An aspartate flanked by two tryptophans sits in an acidic loop of translation initiation factor 1A 1 from Halobacterium salinarum. That loop formed part of the site for a 124-residue nanobody.

Target sequence: MSDDGGGRKNLRMPEDDEVFAEVTDMLGANRVQVRCADGEERTARIPGRMQKRIWIREDDIVLVEPWDWQDDKADVTWRYEKSDADQLREEGHIE

Starting nanobody: QVQLQESGGGLVQAGGSLRLSCTTSGRTNFVNFLSWFRQAPGEEREFVGAISWSGGTTYYADSVKGRFTISRDNAKNTFYLQMNSLKTEDTAVYYCAASAIKSSMDRAGKIKYWGQGTQVTVSS

Predicted starting complex, target first:
Amino acid sequence: MSDDGGGRKNLRMPEDDEVFAEVTDMLGANRVQVRCADGEERTARIPGRMQKRIWIREDDIVLVEPWDWQDDKADVTWRYEKSDADQLREEGHIE
Amino acid sequence: QVQLQESGGGLVQAGGSLRLSCTTSGRTNFVNFLSWFRQAPGEEREFVGAISWSGGTTYYADSVKGRFTISRDNAKNTFYLQMNSLKTEDTAVYYCAASAIKSSMDRAGKIKYWGQGTQVTVSS
Repeated sequence: MSDDGGGRKNLRMPEDDEVFAEVTDMLGANRVQVRCADGEERTARIPGRMQKRIWIREDDIVLVEPWDWQDDKADVTWRYEKSDADQLREEGHIE
Repeated sequence: QVQLQESGGGLVQAGGSLRLSCTTSGRTNFVNFLSWFRQAPGEEREFVGAISWSGGTTYYADSVKGRFTISRDNAKNTFYLQMNSLKTEDTAVYYCAASAIKSSMDRAGKIKYWGQGTQVTVSS
């Protein structure tokens, strides 16, 4: 018998310069190709801290921060667990 | 994809007012910022102002502060540009635009999604 919080998590949402993306290809050298929610395809790098803690795979849902000076490049800032990505879809935040 | 359609342009005397509308449709779940730009003949598209999708924050170019107001009507998927105290320098084609990230909302070169534009002509 809980309020609005019962049965679902508070998911990380994009900051002002982040966008949802789906990993479409593993490119090696700690880079992935992503299809972003804004319709852009980008090459995103996986920062060193994430490389050591997180295994990013094809079809993962991530947040990326596009580079200010080069919009077809980005940094991965977050990776969603599959259950969290499923919740994002159910709530209409991603396709 | 997101679709944007402007309306409300026309001919108006200097000192007058005009309200532009932009209707959003299609896929909008990635849209976080809605912007107005304008383009005079022979010039680049110039940022006018923007509103966050939630409607909580507005942004304005210095040249229009105090004269222009951006607002949003969530029930109609529409956002507005209220233009008061119009000057002949405000004559331009006005465009609405959509973007996902804040660093894109005021940079025409970073924007992918535009309306077709509506002409505003301010006569003296």

All structures and binding effects here were computed, and experiments might show something different. Numbering is sequential along each chain and follows no antibody scheme. Each candidate was built on, and compared with, the best design so far, called the baseline.

## Candidate 1: N29F

N29, in the binder's CDR1 loop, only grazed the target's tail, G92 to E95. Predicted binding by the N29F variant trailed that of the baseline. The ring lay against target A37, H93 and E95, but a small polar residue may suit this charged tail better.

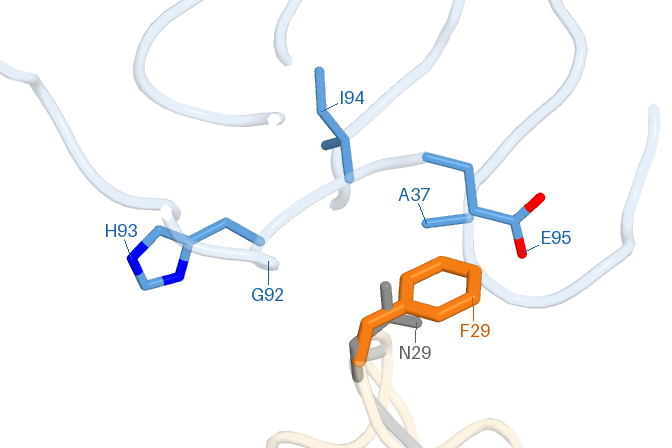
N29F near target A37 and G92 to E95, with the old side chain gray, the new one orange and target residues blue. These views use one predicted model apiece and draw its polar contacts as dashes; a bond that most other predictions lack is treated as absent in the text.

## Candidate 2: A100N

A100, in the binder's CDR3, rested against target D38. The prediction classed A100N as strongly affinity-reducing. No reliable bound structure emerged, perhaps because there was little room beyond alanine's methyl group.

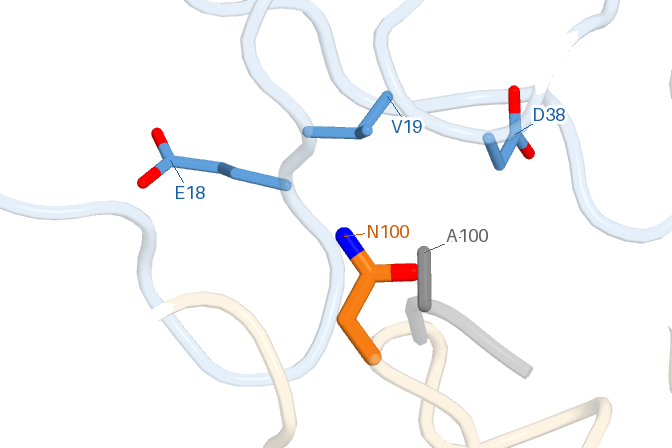
A100N with target E18, V19 and D38.

## Candidate 3: R27F

R27 in CDR1 formed a salt bridge with target E95 and a hydrogen bond to the backbone of target A37. In the R27F variant, the binder's modelled hold was far weaker. The complex could not be placed with confidence, plausibly because phenylalanine supplies neither the charge nor the hydrogen bond donor.

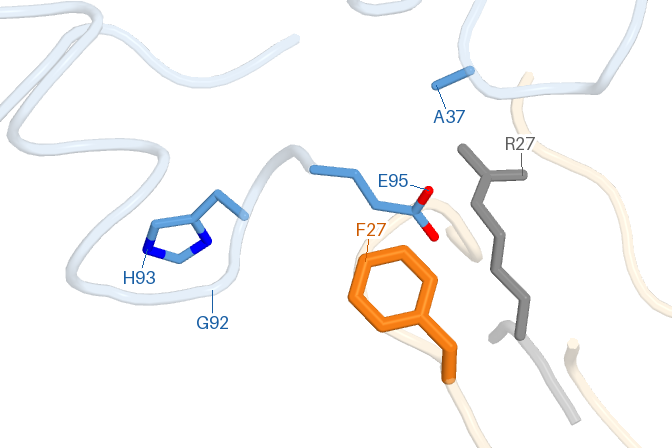
R27F with target A37, G92, H93 and E95.

## Candidate 4: S104Y

S104 in CDR3 had no consistent contact with the target. Swapping in tyrosine gave a stronger predicted binder, and S104Y joined the baseline.

Y104 hydrogen-bonded to target R42, probably because tyrosine carries its hydroxyl much farther out than serine. That apparently outweighed lost packing by binder F33, A100 and I101 against target D16, D38 and E18, respectively.

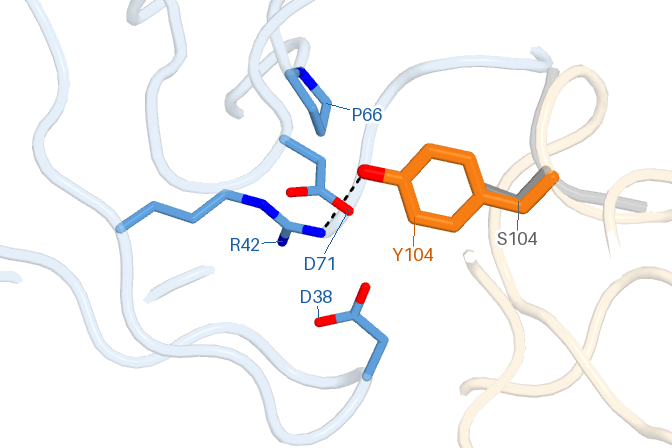
S104Y with target D38, R42, P66 and D71.

## Candidate 5: I101V+K102I+Y113N

In CDR3, I101 lay against target D17 and P66. Binder K102 engaged target D16 and D17 through its backbone and salt-bridged to D16, while binder Y113 leaned on target D38 and bonded to its backbone.

Predicted affinity after the three changes stood far below the baseline's. There was no dependable pose to inspect. Losing a charge and shrinking two side chains could each have contributed.

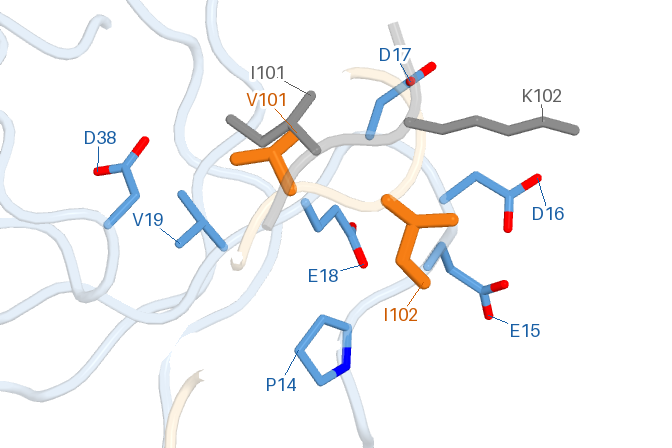
I101V+K102I with target P14 to V19 and D38.

## Candidate 6: I101W

This change replaced only the binder isoleucine beside target D17 and P66. For I101W, computed affinity fell sharply. No convincing complex formed, suggesting that the indole was too bulky for the space.

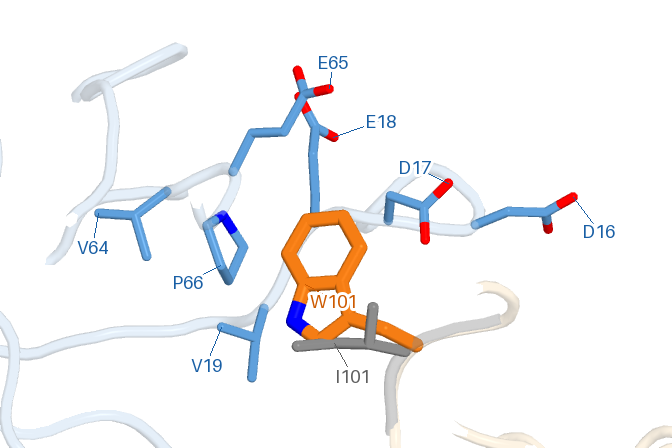
I101W laid onto the earlier design's pose, with target D16 to V19 and V64 to P66.

## Candidate 7: F33L+K102T+Y113H

F33 in CDR1 brushed target D16, while binder K102 held target D16 and D17 and binder Y113 held target D38. Predicted binding by this variant lagged far behind the baseline.

L33 made no lasting contact. T102 kept the backbone pairing with D16 but lost the salt bridge and the bond to D17, and H113 scarcely reached D38. Binder R27, N29 and S103 also lost hydrogen bonds. Gains elsewhere in CDR3 apparently could not compensate, though no single change could be blamed.

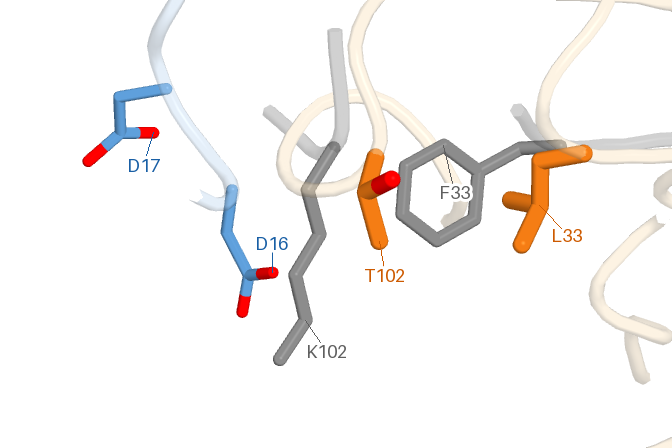
F33L+K102T with target D16 and D17.

## Candidate 8: N32K

N32 in CDR1 had no regular partner on the target. N32K was predicted to be affinity-enhancing and was carried forward.

The lysine hydrogen-bonded to the backbone of target E15, D16 and E18. Its length probably let it reach carbonyl oxygens that asparagine could not, while bringing positive charge to an acidic loop.

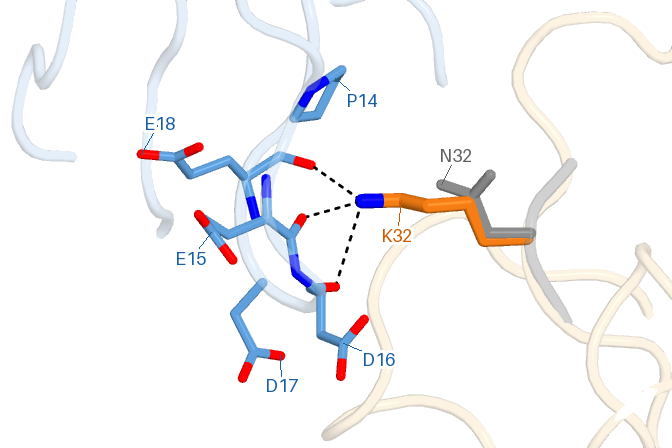
N32K with target P14 to E18.

## Candidate 9: V31L+K102R+S103R

V31 in CDR1 made no sustained contact, binder K102 salt-bridged to target D16, and binder S103 hydrogen-bonded to target D17. With all three changed, the modelled hold was much weaker.

L31 stayed disengaged and R102 lost the salt bridge, but R103 formed bridges to target D17, E65 and D68. Binder K110 lost its bond to target D68, and binder Y113 its packing on target D38. These mixed contacts did not explain so large a drop.

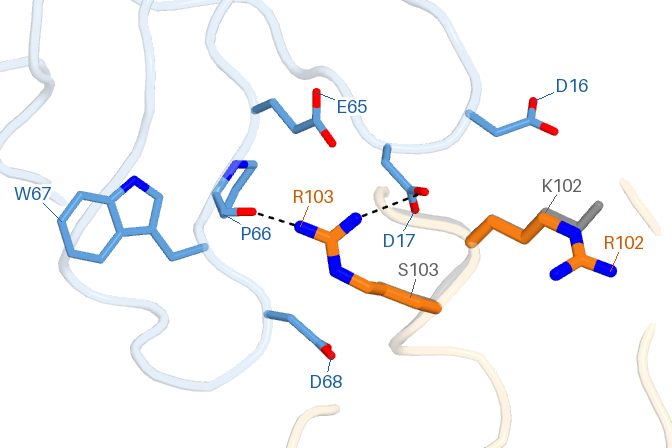
K102R+S103R with target D16, D17 and E65 to D68.

## Candidate 10: K102R

Here the binder lysine at target D16 and D17 was changed alone. Swapping in arginine left a predicted binder about as good as the baseline, so lysine stayed.

R102 kept the backbone hydrogen bonds without the salt bridge, and binder F33 settled against D16. The bridge therefore seemed dispensable here, and K102R alone did not account for candidate 9.

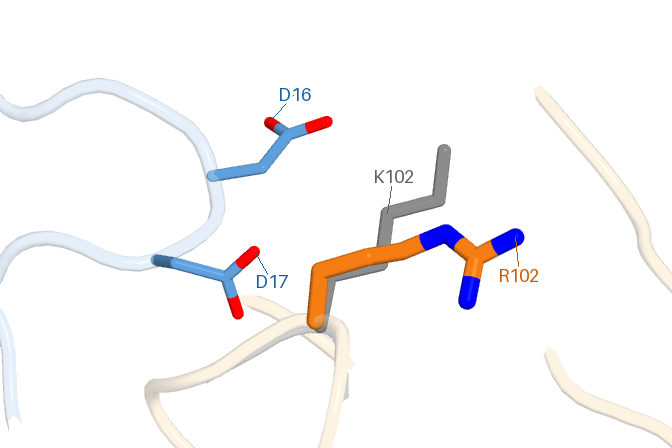
K102R with target D16 and D17.

## Candidate 11: A100N

In the current baseline, binder A100 lightly touched target D16, E18, V19 and D38. Computed affinity after A100N stood far below the baseline's. Again no trustworthy pose appeared, hinting that a residue with only faint contacts can still occupy a tight spot.

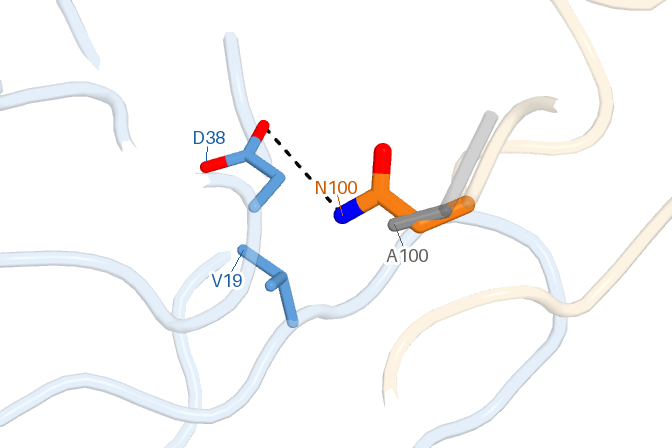
A100N with target V19 and D38.

## Candidate 12: S103R+R107D+K110R

Within CDR3, S103 hydrogen-bonded to target D17, R107 salt-bridged to target D68, and K110 bonded to that aspartate's backbone. For this variant, predicted affinity rose, and all three changes entered the baseline.

R103 bridged to target D17, E65 and D68 and bonded to the backbone of target P66. D107 had no stable contact, while R110 kept the backbone bond and added a salt bridge to target D71, which binder Y104 now also lay against. Broader pairing with acidic residues likely helped, but the changes were not tested separately. R103 had made the same contacts in candidate 9, so its context seemed to matter.

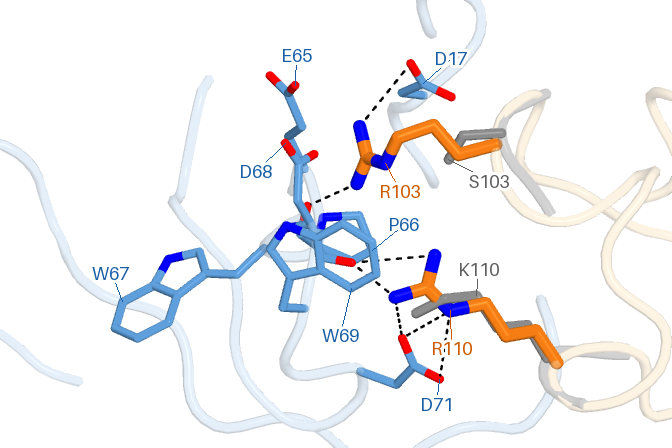
S103R+K110R with target D17, E65 to W69 and D71.

## Candidate 13: I101H

Binder I101 still nestled against target D17 and P66. Modelled binding by I101H fell far short of the baseline. The pose became uncertain, possibly because a flat, polar ring substitutes poorly for a branched hydrocarbon.

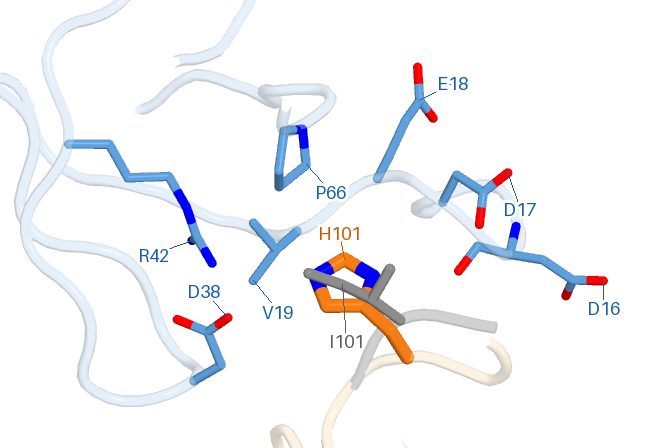
I101H with target D16 to V19, D38, R42 and P66.

## Candidate 14: F30L+K32L+Y113L

F30 in CDR1 covered target A37 and D38, binder K32 bonded to the target backbone around D16, and binder Y113 to that of D38. The prediction classed the three leucines as severely affinity-reducing. No clear binding mode remained. Leucine offers neither an aromatic face nor side-chain hydrogen bonds, so any of the changes might have contributed.

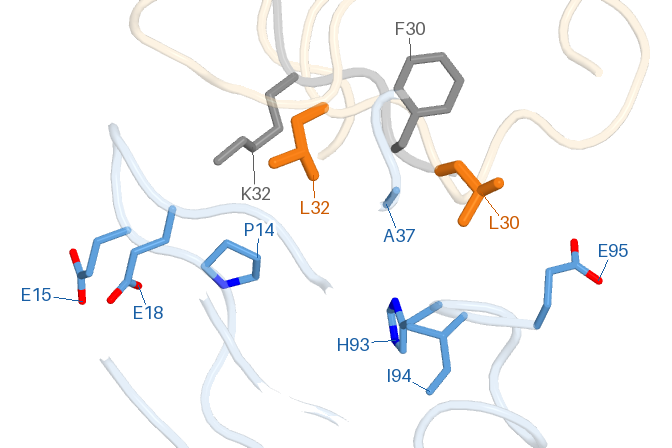
F30L+K32L with target P14, E15, E18, A37 and H93 to E95.

## Candidate 15: F30Y

This change added a hydroxyl to the binder ring lying on target A37 and D38. In the F30Y variant, the predicted hold was far weaker.

Y30 kept both contacts, but binder N29 switched its hydrogen bond from target E95 to H93, and binder R103 lost its bridge to target E65. The hydroxyl may have nudged the interface, though the size of the penalty remained unexplained.

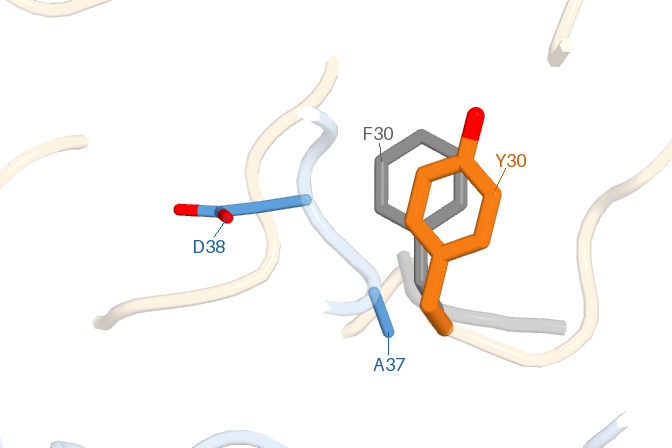
F30Y with target A37 and D38.

## Candidate 16: N29S+I101F+Y104D

By now binder N29 hydrogen-bonded to target G92 and E95, and binder Y104 to target R42 and D71. Binder I101 remained on target D17 and P66. Swapping in the three changes left a much weaker predicted binder.

S29 engaged target H93, and F101 spread onto target E18, V19 and D38. D104 lost contact, and binder R110 let go of D71. Repulsion between D104 and D71 or crowding by the ring could have been responsible.

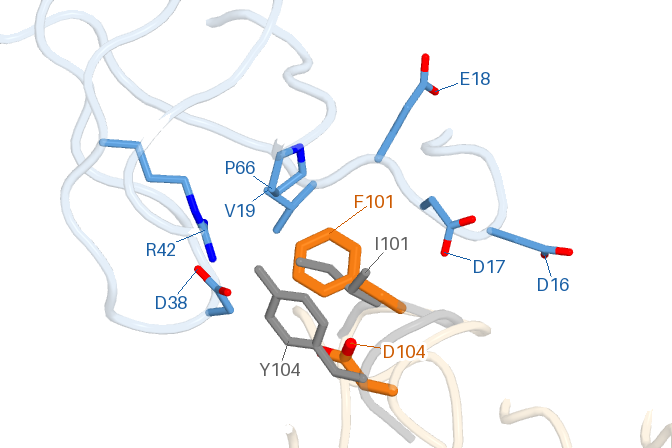
I101F+Y104D with target D16 to V19, D38, R42 and P66.

## Candidate 17: A100H

Binder A100 still skimmed target D16, E18, V19 and D38. Expected affinity after A100H stood far below the baseline's.

H100 pressed on D38 while binder F30 lost contact with it, and binder R27 and N29 lost hydrogen bonds. The larger residue probably disturbed the seating of CDR1, consistent with the crowding suspected for asparagine.

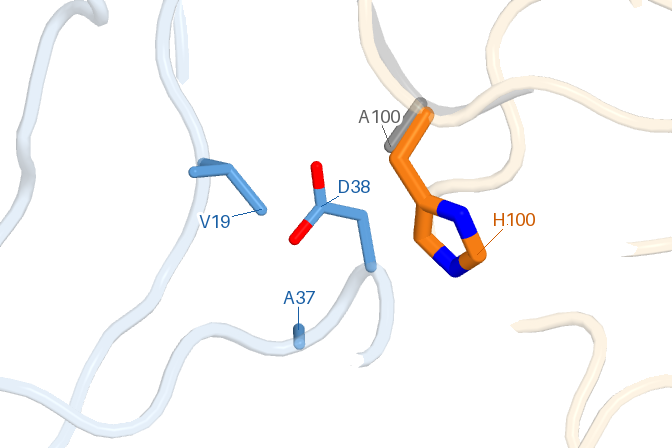
A100H with target V19, A37 and D38.

## The final design

The best design was candidate 12, carrying N32K+S103R+S104Y+R107D+K110R. It was predicted to bind far better than the starting nanobody, with a confidently modelled interface.

Final sequence: QVQLQESGGGLVQAGGSLRLSCTTSGRTNFVKFLSWFRQAPGEEREFVGAISWSGGTTYYADSVKGRFTISRDNAKNTFYLQMNSLKTEDTAVYYCAASAIKRYMDDAGRIKYWGQGTQVTVSS

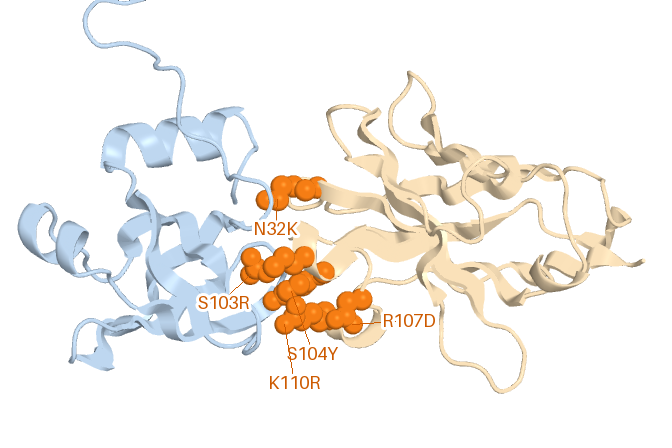
The final complex, with the target pale blue, the binder pale orange and side chains that differ from the start as orange spheres.

The predictions favored long, positively charged side chains placed against the target's acidic loops. Binder R27 met target E95, K32 the target backbone at E15, D16 and E18, R103 target D17, E65 and D68, and R110 target D71. The last two were favored as a package with R107D. Lysine or arginine served at binder position 102, and tyrosine at 104 supplied the reach to bond with target R42 and D71.

Among those charges, the predictions favored keeping the binder's close-fitting residues: small A100, branched I101, F30 without a hydroxyl, and probably Y113, which was only changed alongside others. They argued against enlarging position 100, putting rings at 27, 29 or 101, and combinations that stripped positive charge from 32 or 102.